Design review of an antibody Fv against the thioesterase PaaI

An arginine at the start of a largely acidic helix was the most distinctive residue of the site on the target, the acyl-coenzyme A thioesterase PaaI from Actinomycetes. The site ran from that helix across the neighbouring strands. All structures and binding effects described here were predicted by computation, and none was measured in a laboratory.

Target sequence: MTETPQSSSGQSRDEILARLEEIYANDPAVREHGVTLGEVAEGRVVLHREVTADMVNSHEICHGGFLFHLADSALAYCVATFGAAPVTRRAEITYVAPARLGAHLVATARQSVEFGRDRMIEVGIEADGQLVAWFTGHSTSPRVHA

Starting Fv: VH: QVQLQQSRAELARPGASVKMSCKASGYTFTTYFMQWVKQRPGQALEWIGYIDTEDGDTKNNQKFKDKATLTADKSSSTAYMQLSSLTSDDSAVYYCARRLGGLAYWGQGTTLTVSS VL: DIVLTQSPAILSVTPGDSVSLSCRASQSVKVFLHWYQQRSHESPRLLITYAKNLASGIPSRFSGNGSGTDFTLNINSVETEDFGMYFCQQSSPNTRTFGGGTKLEIK

Predicted complex (target, then binder):
């Protein structure tokens, strides 16, 4: 009777975390722009970002492009939990509620569908516990062997 | 507002077990793992382990593998740590914590005193 | 296990002084190093995450730098509330360890 953390791909949780931390260490577009890597599991990732003054309009509401960047980043990290390289082919975001200056954004990405080398990733973004955006992305993984 | 409220101080005899709790509020409990940390008086902090609050999977520092058992109850948003076979070396303050990069949110600590 | 060595063990200063605290890792932890403050009888407080990123609500007189094995926490113009213990912590893959700490005390 063995209780070992198991993933559908046969990876251990330690292997997944190590891969994502290495990607994060080499990803200045994410790391240097105030995005923090949160919890990681196969097919599930959390990213964080605080809404700062350079992200808001004159009403102190976060511009949607920053929410899109956060969601797209979360999609990419979610695909990486499977050991796959992500290429986003299509994405759609619905802005549900405003995210205000000073809010802590939490993006949770999860895979919903997999077919061939393609994955559908759903991302919910909360600001201080309230849903502010919902994102669906179609990612494909190119061949890595010649 | 994120809060981690820990259970009251414990006094125990050598060889006993204790179970302490960490109740989370102000966030979605299953979004984050719960971390546990030990600090003996005047000493550095030691990482004990974490629990994935969504699926119950755990990882322990090897030093605490047979000492600490981590569990969580989603319905009450509460994480638990049971310490077994207590010795005087287990006398310490125990913290639960949640990461945001480093460990950004900490409980107030539960003091355990093990004495004969 | 990755060992973190903090120096000095004790640093005595007058309010208004600027100080640097050192943390050295026994092997590379890349940028996965975090700094904490712990005042007497309090829980630790995160100051710096990922070597240089200031945590939410932390005054700008705190800053961090370094990568790999050598890391520094800087406090510009120490205030009376800054006295206490300072710990570094690494969270590179598979391990999470803390340094032994530096005590910042009033001269």
């Amino acid at each position: 009777m063995t209780e070992t953390p198991q993933s559908s791909s046969g990876q251990s949780r330690d292997e997944i975390l190590a891969r994502l931390e290495e990607i994060y260490a080499n990803d200045p577009a994410v790391r240097e722009h105030g995005v923090t890597l949160g919890e990681v599991a196969e097919g599930r990732v959390v990213l964080h970002r605080e809404v700062t003054a350079d992200m808001v309009n004159s009403h102190e509401i976060c511009h949607g492009g920053f929410l899109f960047h956060l969601a797209d980043s979360a999609l990419a990290y979610c695909v990486a939990t499977f050991g796959a390289a992500p290429v986003t082919r299509r994405a759609e975001i619905t802005y549900v509620a405003p995210a205000r200056l000073g809010a802590h954004l939490v993006a949770t990405a999860r895979q919903s569908v997999e077919f061939g080398r393609d994955r559908m990733i759903e991302v919910g973004i909360e600001a201080d516990g309230q849903l502010v955006a919902w994102f669906t992305g179609h990612s494909t993984s190119p061949r890595v062997h010649a | 507002q994120v809060q981690l409220q820990q259970s009251r101080a414990e006094l125990a005899r050598p060889g006993a077990s204790v179970k302490m709790s960490c109740k989370a509020s102000g966030y979605t409990f299953t979004t984050y793992f719960m971390q546990w940390v030990k600090q003996r008086p005047g000493q550095a902090l030691e990482w004990i382990g974490y629990i994935d609050t969504e699926d119950g999977d755990t990882k322990n520092n090897q030093k605490f593998k047979d000492k600490a058992t981590l569990t969580a109850d989603k319905s009450s948003s509460t994480a638990y740590m049971q310490l077994s076979s207590l010795t005087s070396d287990d006398s310490a303050v125990y913290y639960c914590a949640r990461r945001l990069g480093g460990l950004a949110y900490w409980g107030q600590g539960t003091t355990l005193t093990v004495s004969s | 296990d990755i060992v973190l060595t903090q120096s000095p063990a004790i640093l005595s200063v007058t309010p208004g002084d600027s100080v640097s605290l050192s943390c050295r890792a026994s092997q590379s932890v890349k940028v996965f190093l975090h700094w904490y403050q712990q005042r007497s009888h309090e829980s630790p407080r995160l100051l710096i995450t990922y070597a240089k990123n200031l945590a939410s609500g932390i005054p700008s007189r705190f800053s961090g730098n370094g990568s790999g094995t050598d890391f520094t926490l800087n406090i510009n113009s120490v205030e009376t509330e800054d006295f206490g213990m300072y710990f570094c912590q690494q969270s590179s893959p598979n391990t999470r360890t803390f340094g032994g700490g530096t005590k910042l005390e009033i001269k």

Numbering is sequential along each chain and follows no antibody scheme. In the starting model, that arginine, target Arg13, and nearby target Arg44 faced the acidic heavy-chain CDR2, while the light chain lay along the helix. A script chose the substitutions, and each mutant was compared with the parent, meaning the best design up to that point.

The first mutant combined heavy-chain p.Leu100Met with light-chain p.Tyr50His. The leucine had rested on target His48, and the tyrosine had lain against target Tyr24 and Thr36 while hydrogen bonding to the backbone of target Leu37. When the pair was introduced, predicted binding improved, and the mutant became the parent. The methionine kept target His48 and also reached target His104, whereas the new histidine only grazed target Glu21. The longer, flexible methionine may have fitted the strand surface better, but the substitutions were not tested apart.

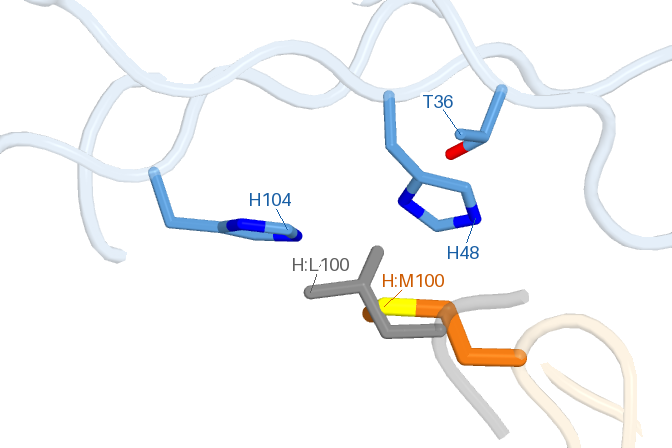
Heavy-chain p.Leu100Met is shown with the old side chain in gray, the new one in orange, and target Thr36, His48 and His104 in blue. The close-ups each come from a single predicted structure, whose polar contacts are dashed; the text counts only contacts that most of the models share.

Heavy-chain p.Asp52Thr and p.Asp57Asn came next. Both aspartates had lain against target Arg13 and formed salt bridges with it; heavy-chain Asp52 had also paired with target Arg44, and heavy-chain Asp57 had touched target Pro5. The predicted consequence was greatly weakened binding, and the parent was kept. The mutant could not be placed reliably on the target. Removing negative charge beside the arginines was a likely cause, although neither substitution could be blamed alone.

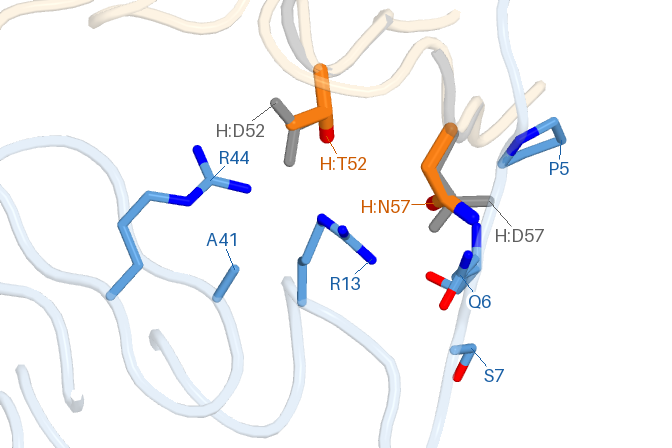
Heavy-chain p.Asp52Thr and p.Asp57Asn are laid onto the parent's pose near target Pro5, Arg13 and Arg44.

Heavy-chain p.Asp55Asn replaced an aspartate that had formed salt bridges with target Arg13 and Arg44. This mutant was predicted to bind less tightly than the parent and was dropped. The Fv shifted, and the asparagine made only glancing contact with target Arg44. Because asparagine is nearly the same shape as aspartate, the missing charge was the probable cause.

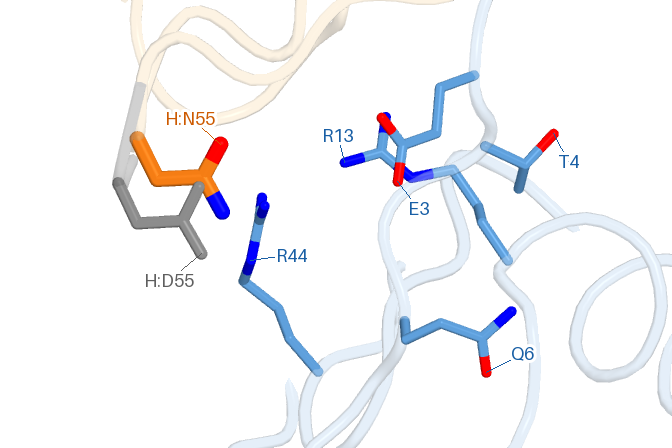
Heavy-chain p.Asp55Asn is shown with target Gln6, Arg13 and Arg44.

Light-chain p.Arg96Tyr changed an arginine that had made a salt bridge with target Asp14. For this mutant, modelled binding probably persisted unchanged, and the parent stayed. The tyrosine found no lasting contact, but the pose moved and heavy-chain Lys59 paired with target Asp14, which may have made up for the loss.

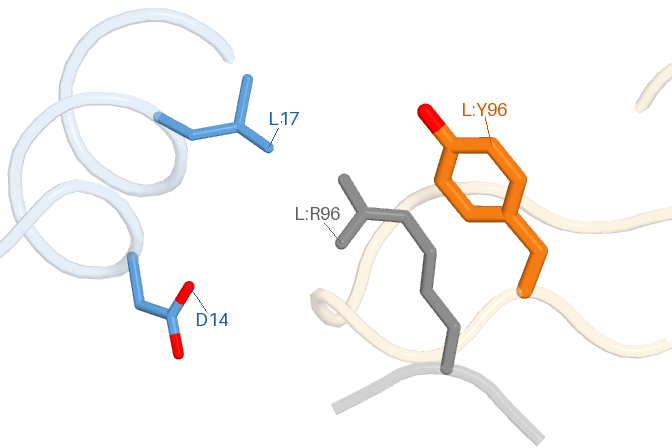
Light-chain p.Arg96Tyr is shown with target Asp14 and Leu17.

Light-chain p.Ser91His altered a CDR3 serine that had made no consistent contact with the target. The histidine form was computed to grip the target more tightly and became the parent. Its ring lay against target Glu21 and hydrogen bonded to it. Reaching a carboxylate that the short serine had missed seemed to outweigh the loss of hydrogen bonds from light-chain Asn94 to target Ser12 and Asp14.

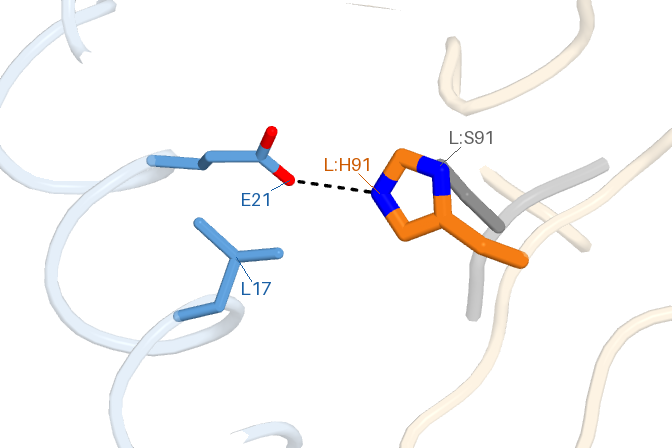
Light-chain p.Ser91His is shown with target Leu17 and Glu21.

Light-chain p.Val31Lys replaced a CDR1 valine that had no stable partner on the target. It amounted to an upgrade in predicted binding and was carried forward. The lysine only brushed target Ala25, too little to explain the gain. Extra positive charge near the acidic helix may have helped, as may adjustments elsewhere: heavy-chain Thr31 moved from target Val46 to Val106, heavy-chain Glu54 settled against target Arg110, and light-chain Asn94 regained target Ser12.

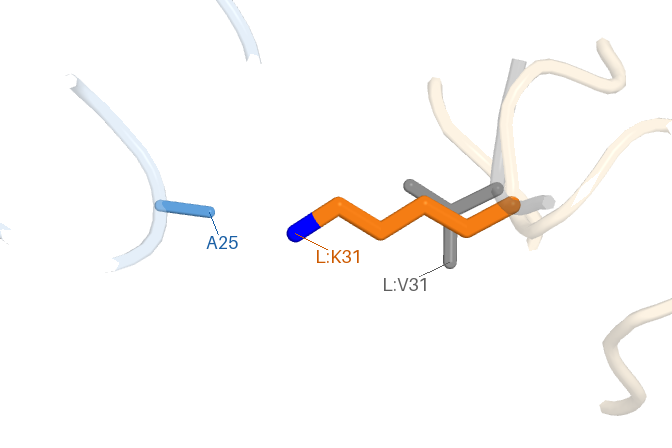
Light-chain p.Val31Lys is shown with target Ala25.

Heavy-chain p.Tyr32Phe and p.Phe33Asn were made together. The tyrosine had rested on target His48, while the original phenylalanine had lain against target Arg13 and Glu39, its backbone hydrogen bonding to that glutamate. When these substitutions entered the parent, predicted binding weakened sharply, and they were discarded. No dependable pose emerged. Losing the ring at heavy-chain position 33 was the larger chemical change, but loss of the neighbouring hydroxyl could also have contributed.

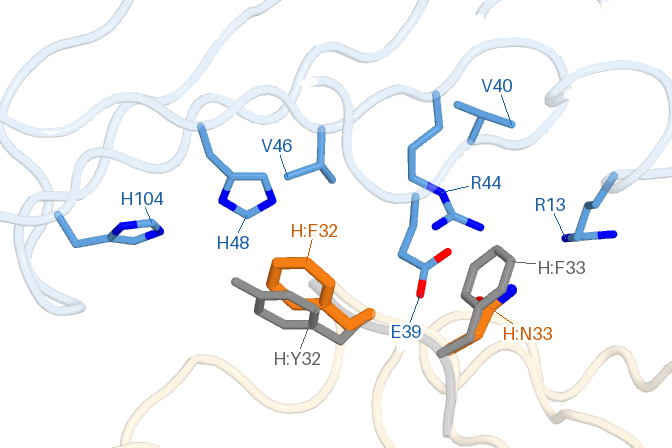
Heavy-chain p.Tyr32Phe and p.Phe33Asn are laid onto the parent's pose near target Arg13, Glu39 and His48.

Another mutant paired heavy-chain p.Phe33Tyr with p.Asp57Tyr. The phenylalanine had contacted target Arg13 and Glu39, and the aspartate had formed a salt bridge with the same arginine. The computed consequence was much weaker binding, so the parent remained. Again the model gave no trustworthy placement. Added bulk and reduced charge around target Arg13 were plausible causes, with each substitution's share unknown.

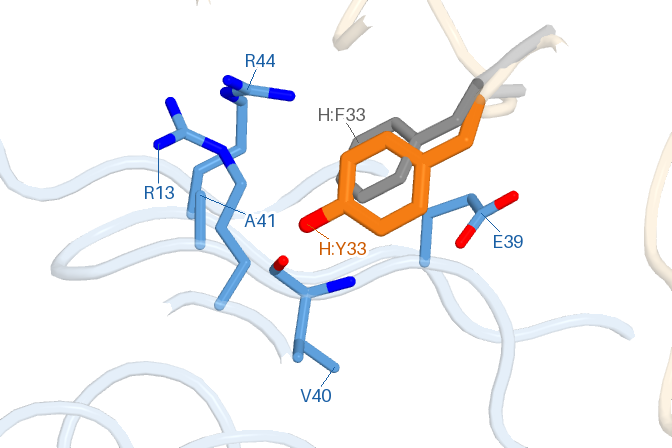
Heavy-chain p.Phe33Tyr is laid onto the parent's pose near target Arg13, Glu39 and Arg44.

Heavy-chain p.Thr31Leu was combined with light-chain p.Phe32Asp. The threonine had touched target Val106, and the phenylalanine had lain over target Glu21. This mutant was predicted to bind far less tightly than the parent and was set aside. The leucine met target Val46 and Thr108, the aspartate sat close to target Glu21, and light-chain Lys30 lost its salt bridge with target Glu22. Repulsion between carboxylates was the readiest explanation, though a cost from the leucine could not be excluded.

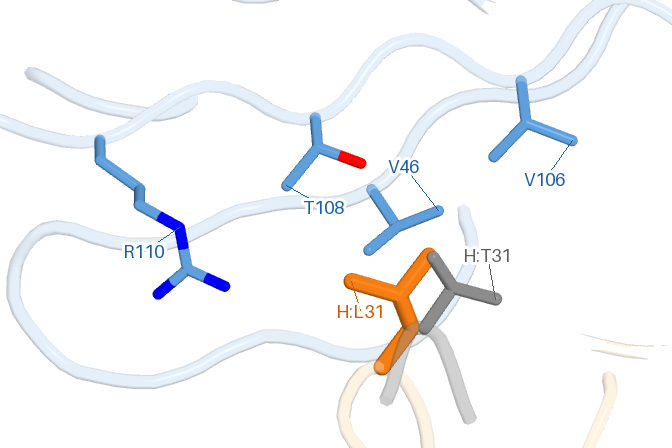
Heavy-chain p.Thr31Leu is shown with target Val46, Val106, Thr108 and Arg110.

Light-chain p.His50Tyr restored the starting residue where the histidine had by then formed a hydrogen bond with target Glu21. For this mutant, predicted binding probably stayed about level, and the histidine was retained. The tyrosine also hydrogen bonded to that glutamate and leaned against it, so either polar ring seemed adequate. This pointed to heavy-chain Met100 as the source of the first gain, although the background had since changed.

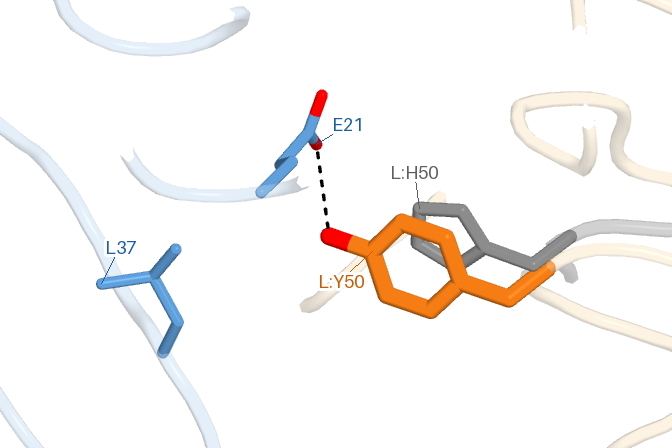
Light-chain p.His50Tyr is shown with target Glu21 and Leu37.

Light-chain p.His91Leu exchanged the CDR3 histidine that had also hydrogen bonded to target Glu21. The leucine form was modelled as gripping the target much less tightly and was not kept. It lay against target Leu17 and offered the glutamate no hydrogen bond. Together with the earlier serine, this suggested that the position needed both reach and a hydrogen-bond donor.

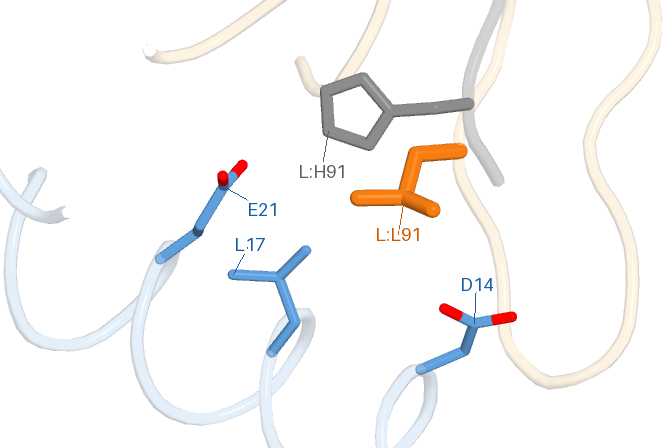
Light-chain p.His91Leu is shown with target Asp14, Leu17 and Glu21.

Light-chain p.Phe32Ser replaced the ring that had rested on target Glu21. It counted as a neutral substitution for predicted binding, and the parent stood. The serine scarcely reached the glutamate, so the ring appeared dispensable. Any harm from the earlier aspartate at this position had therefore more likely come from its charge than from its small size.

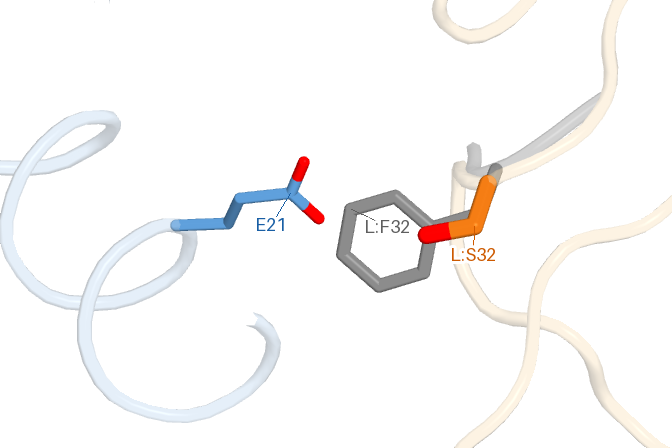
Light-chain p.Phe32Ser is shown with target Glu21.

Heavy-chain p.Arg99Lys changed a CDR3 arginine that had lain against target Leu17, hydrogen bonded to the backbone of target Gly38 and paired with target Glu39. When lysine was introduced, computed binding weakened greatly, and the arginine was kept. Of those interactions, only the salt bridge survived. Positive charge alone was apparently insufficient, probably because lysine lacks the reach and the flat hydrogen-bonding group of arginine.

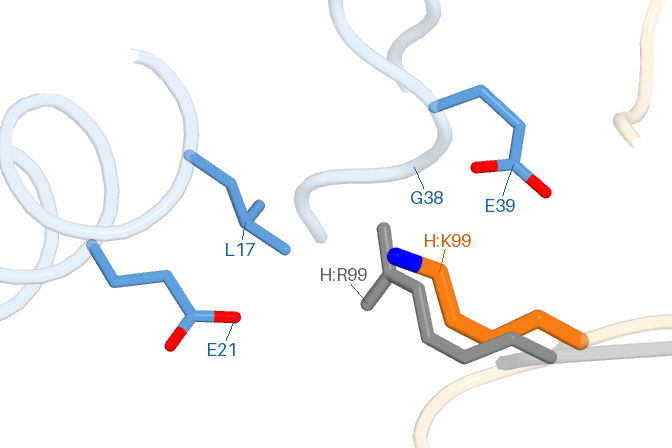
Heavy-chain p.Arg99Lys is shown with target Leu17, Glu21, Gly38 and Glu39.

Heavy-chain p.Asp57Gly removed a side chain that had touched target Arg13 and formed a salt bridge with it. The predicted consequence was preserved binding, and the parent was unchanged. Glycine hardly contacted the arginine, which suggested that the neighbouring aspartates sufficed. The earlier paired mutants involving this position had thus probably suffered from their other substitution or from the particular side chain introduced here, more than from losing this charge.

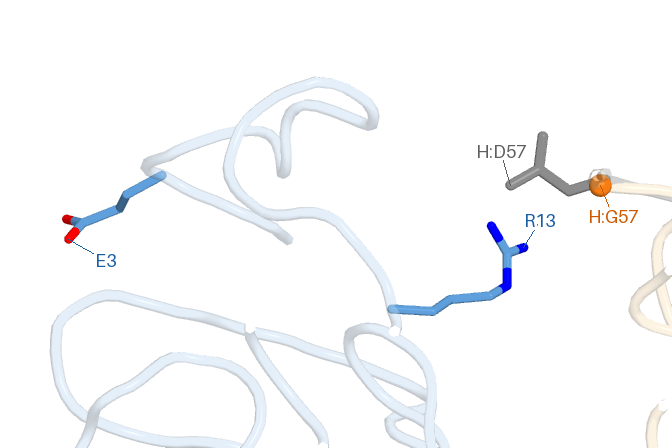
Heavy-chain p.Asp57Gly is shown with target Glu3 and Arg13.

The best design overall carried heavy-chain p.Leu100Met with light-chain p.Val31Lys, p.Tyr50His and p.Ser91His. It was predicted to bind far better than the starting Fv, and its interface was modelled with confidence.

Final Fv: VH: QVQLQQSRAELARPGASVKMSCKASGYTFTTYFMQWVKQRPGQALEWIGYIDTEDGDTKNNQKFKDKATLTADKSSSTAYMQLSSLTSDDSAVYYCARRMGGLAYWGQGTTLTVSS VL: DIVLTQSPAILSVTPGDSVSLSCRASQSVKKFLHWYQQRSHESPRLLITHAKNLASGIPSRFSGNGSGTDFTLNINSVETEDFGMYFCQQHSPNTRTFGGGTKLEIK

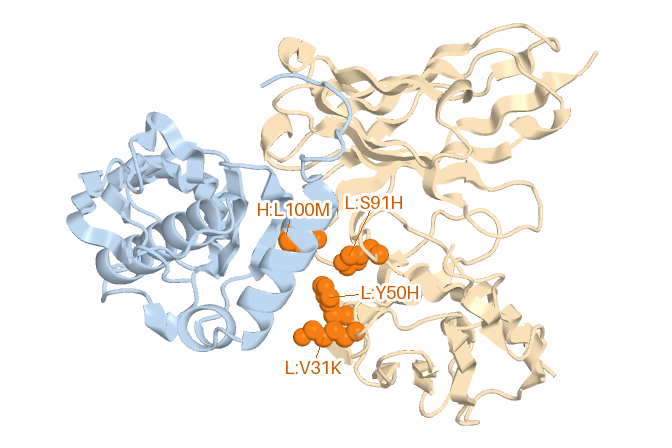
The whole final complex is shown with the target in pale blue, the Fv in pale orange, and the side chains that differ from the start as orange spheres.

The predictions favored an acidic heavy-chain CDR2 against target Arg13 and Arg44, with a charged Asp55 and, on less direct evidence, Asp52. They favored arginine specifically at heavy-chain position 99, spanning target Leu17, Gly38 and Glu39, and probably methionine at heavy-chain position 100, over target His48. Heavy-chain Phe33 also looked worth keeping, although it was only ever changed alongside another residue. Along the acidic helix, they favored a donor long enough to reach target Glu21, as light-chain His91 was, and lysine over valine at light-chain position 31.

There was latitude for glycine at heavy-chain position 57, serine at light-chain position 32, and tyrosine at light-chain position 50 or 96, each tested singly. The predictions argued against neutralizing heavy-chain Asp55, shortening heavy-chain Arg99 to lysine and making light-chain position 91 nonpolar. More tentatively, they argued against crowding target Arg13 or placing a carboxylate beside target Glu21.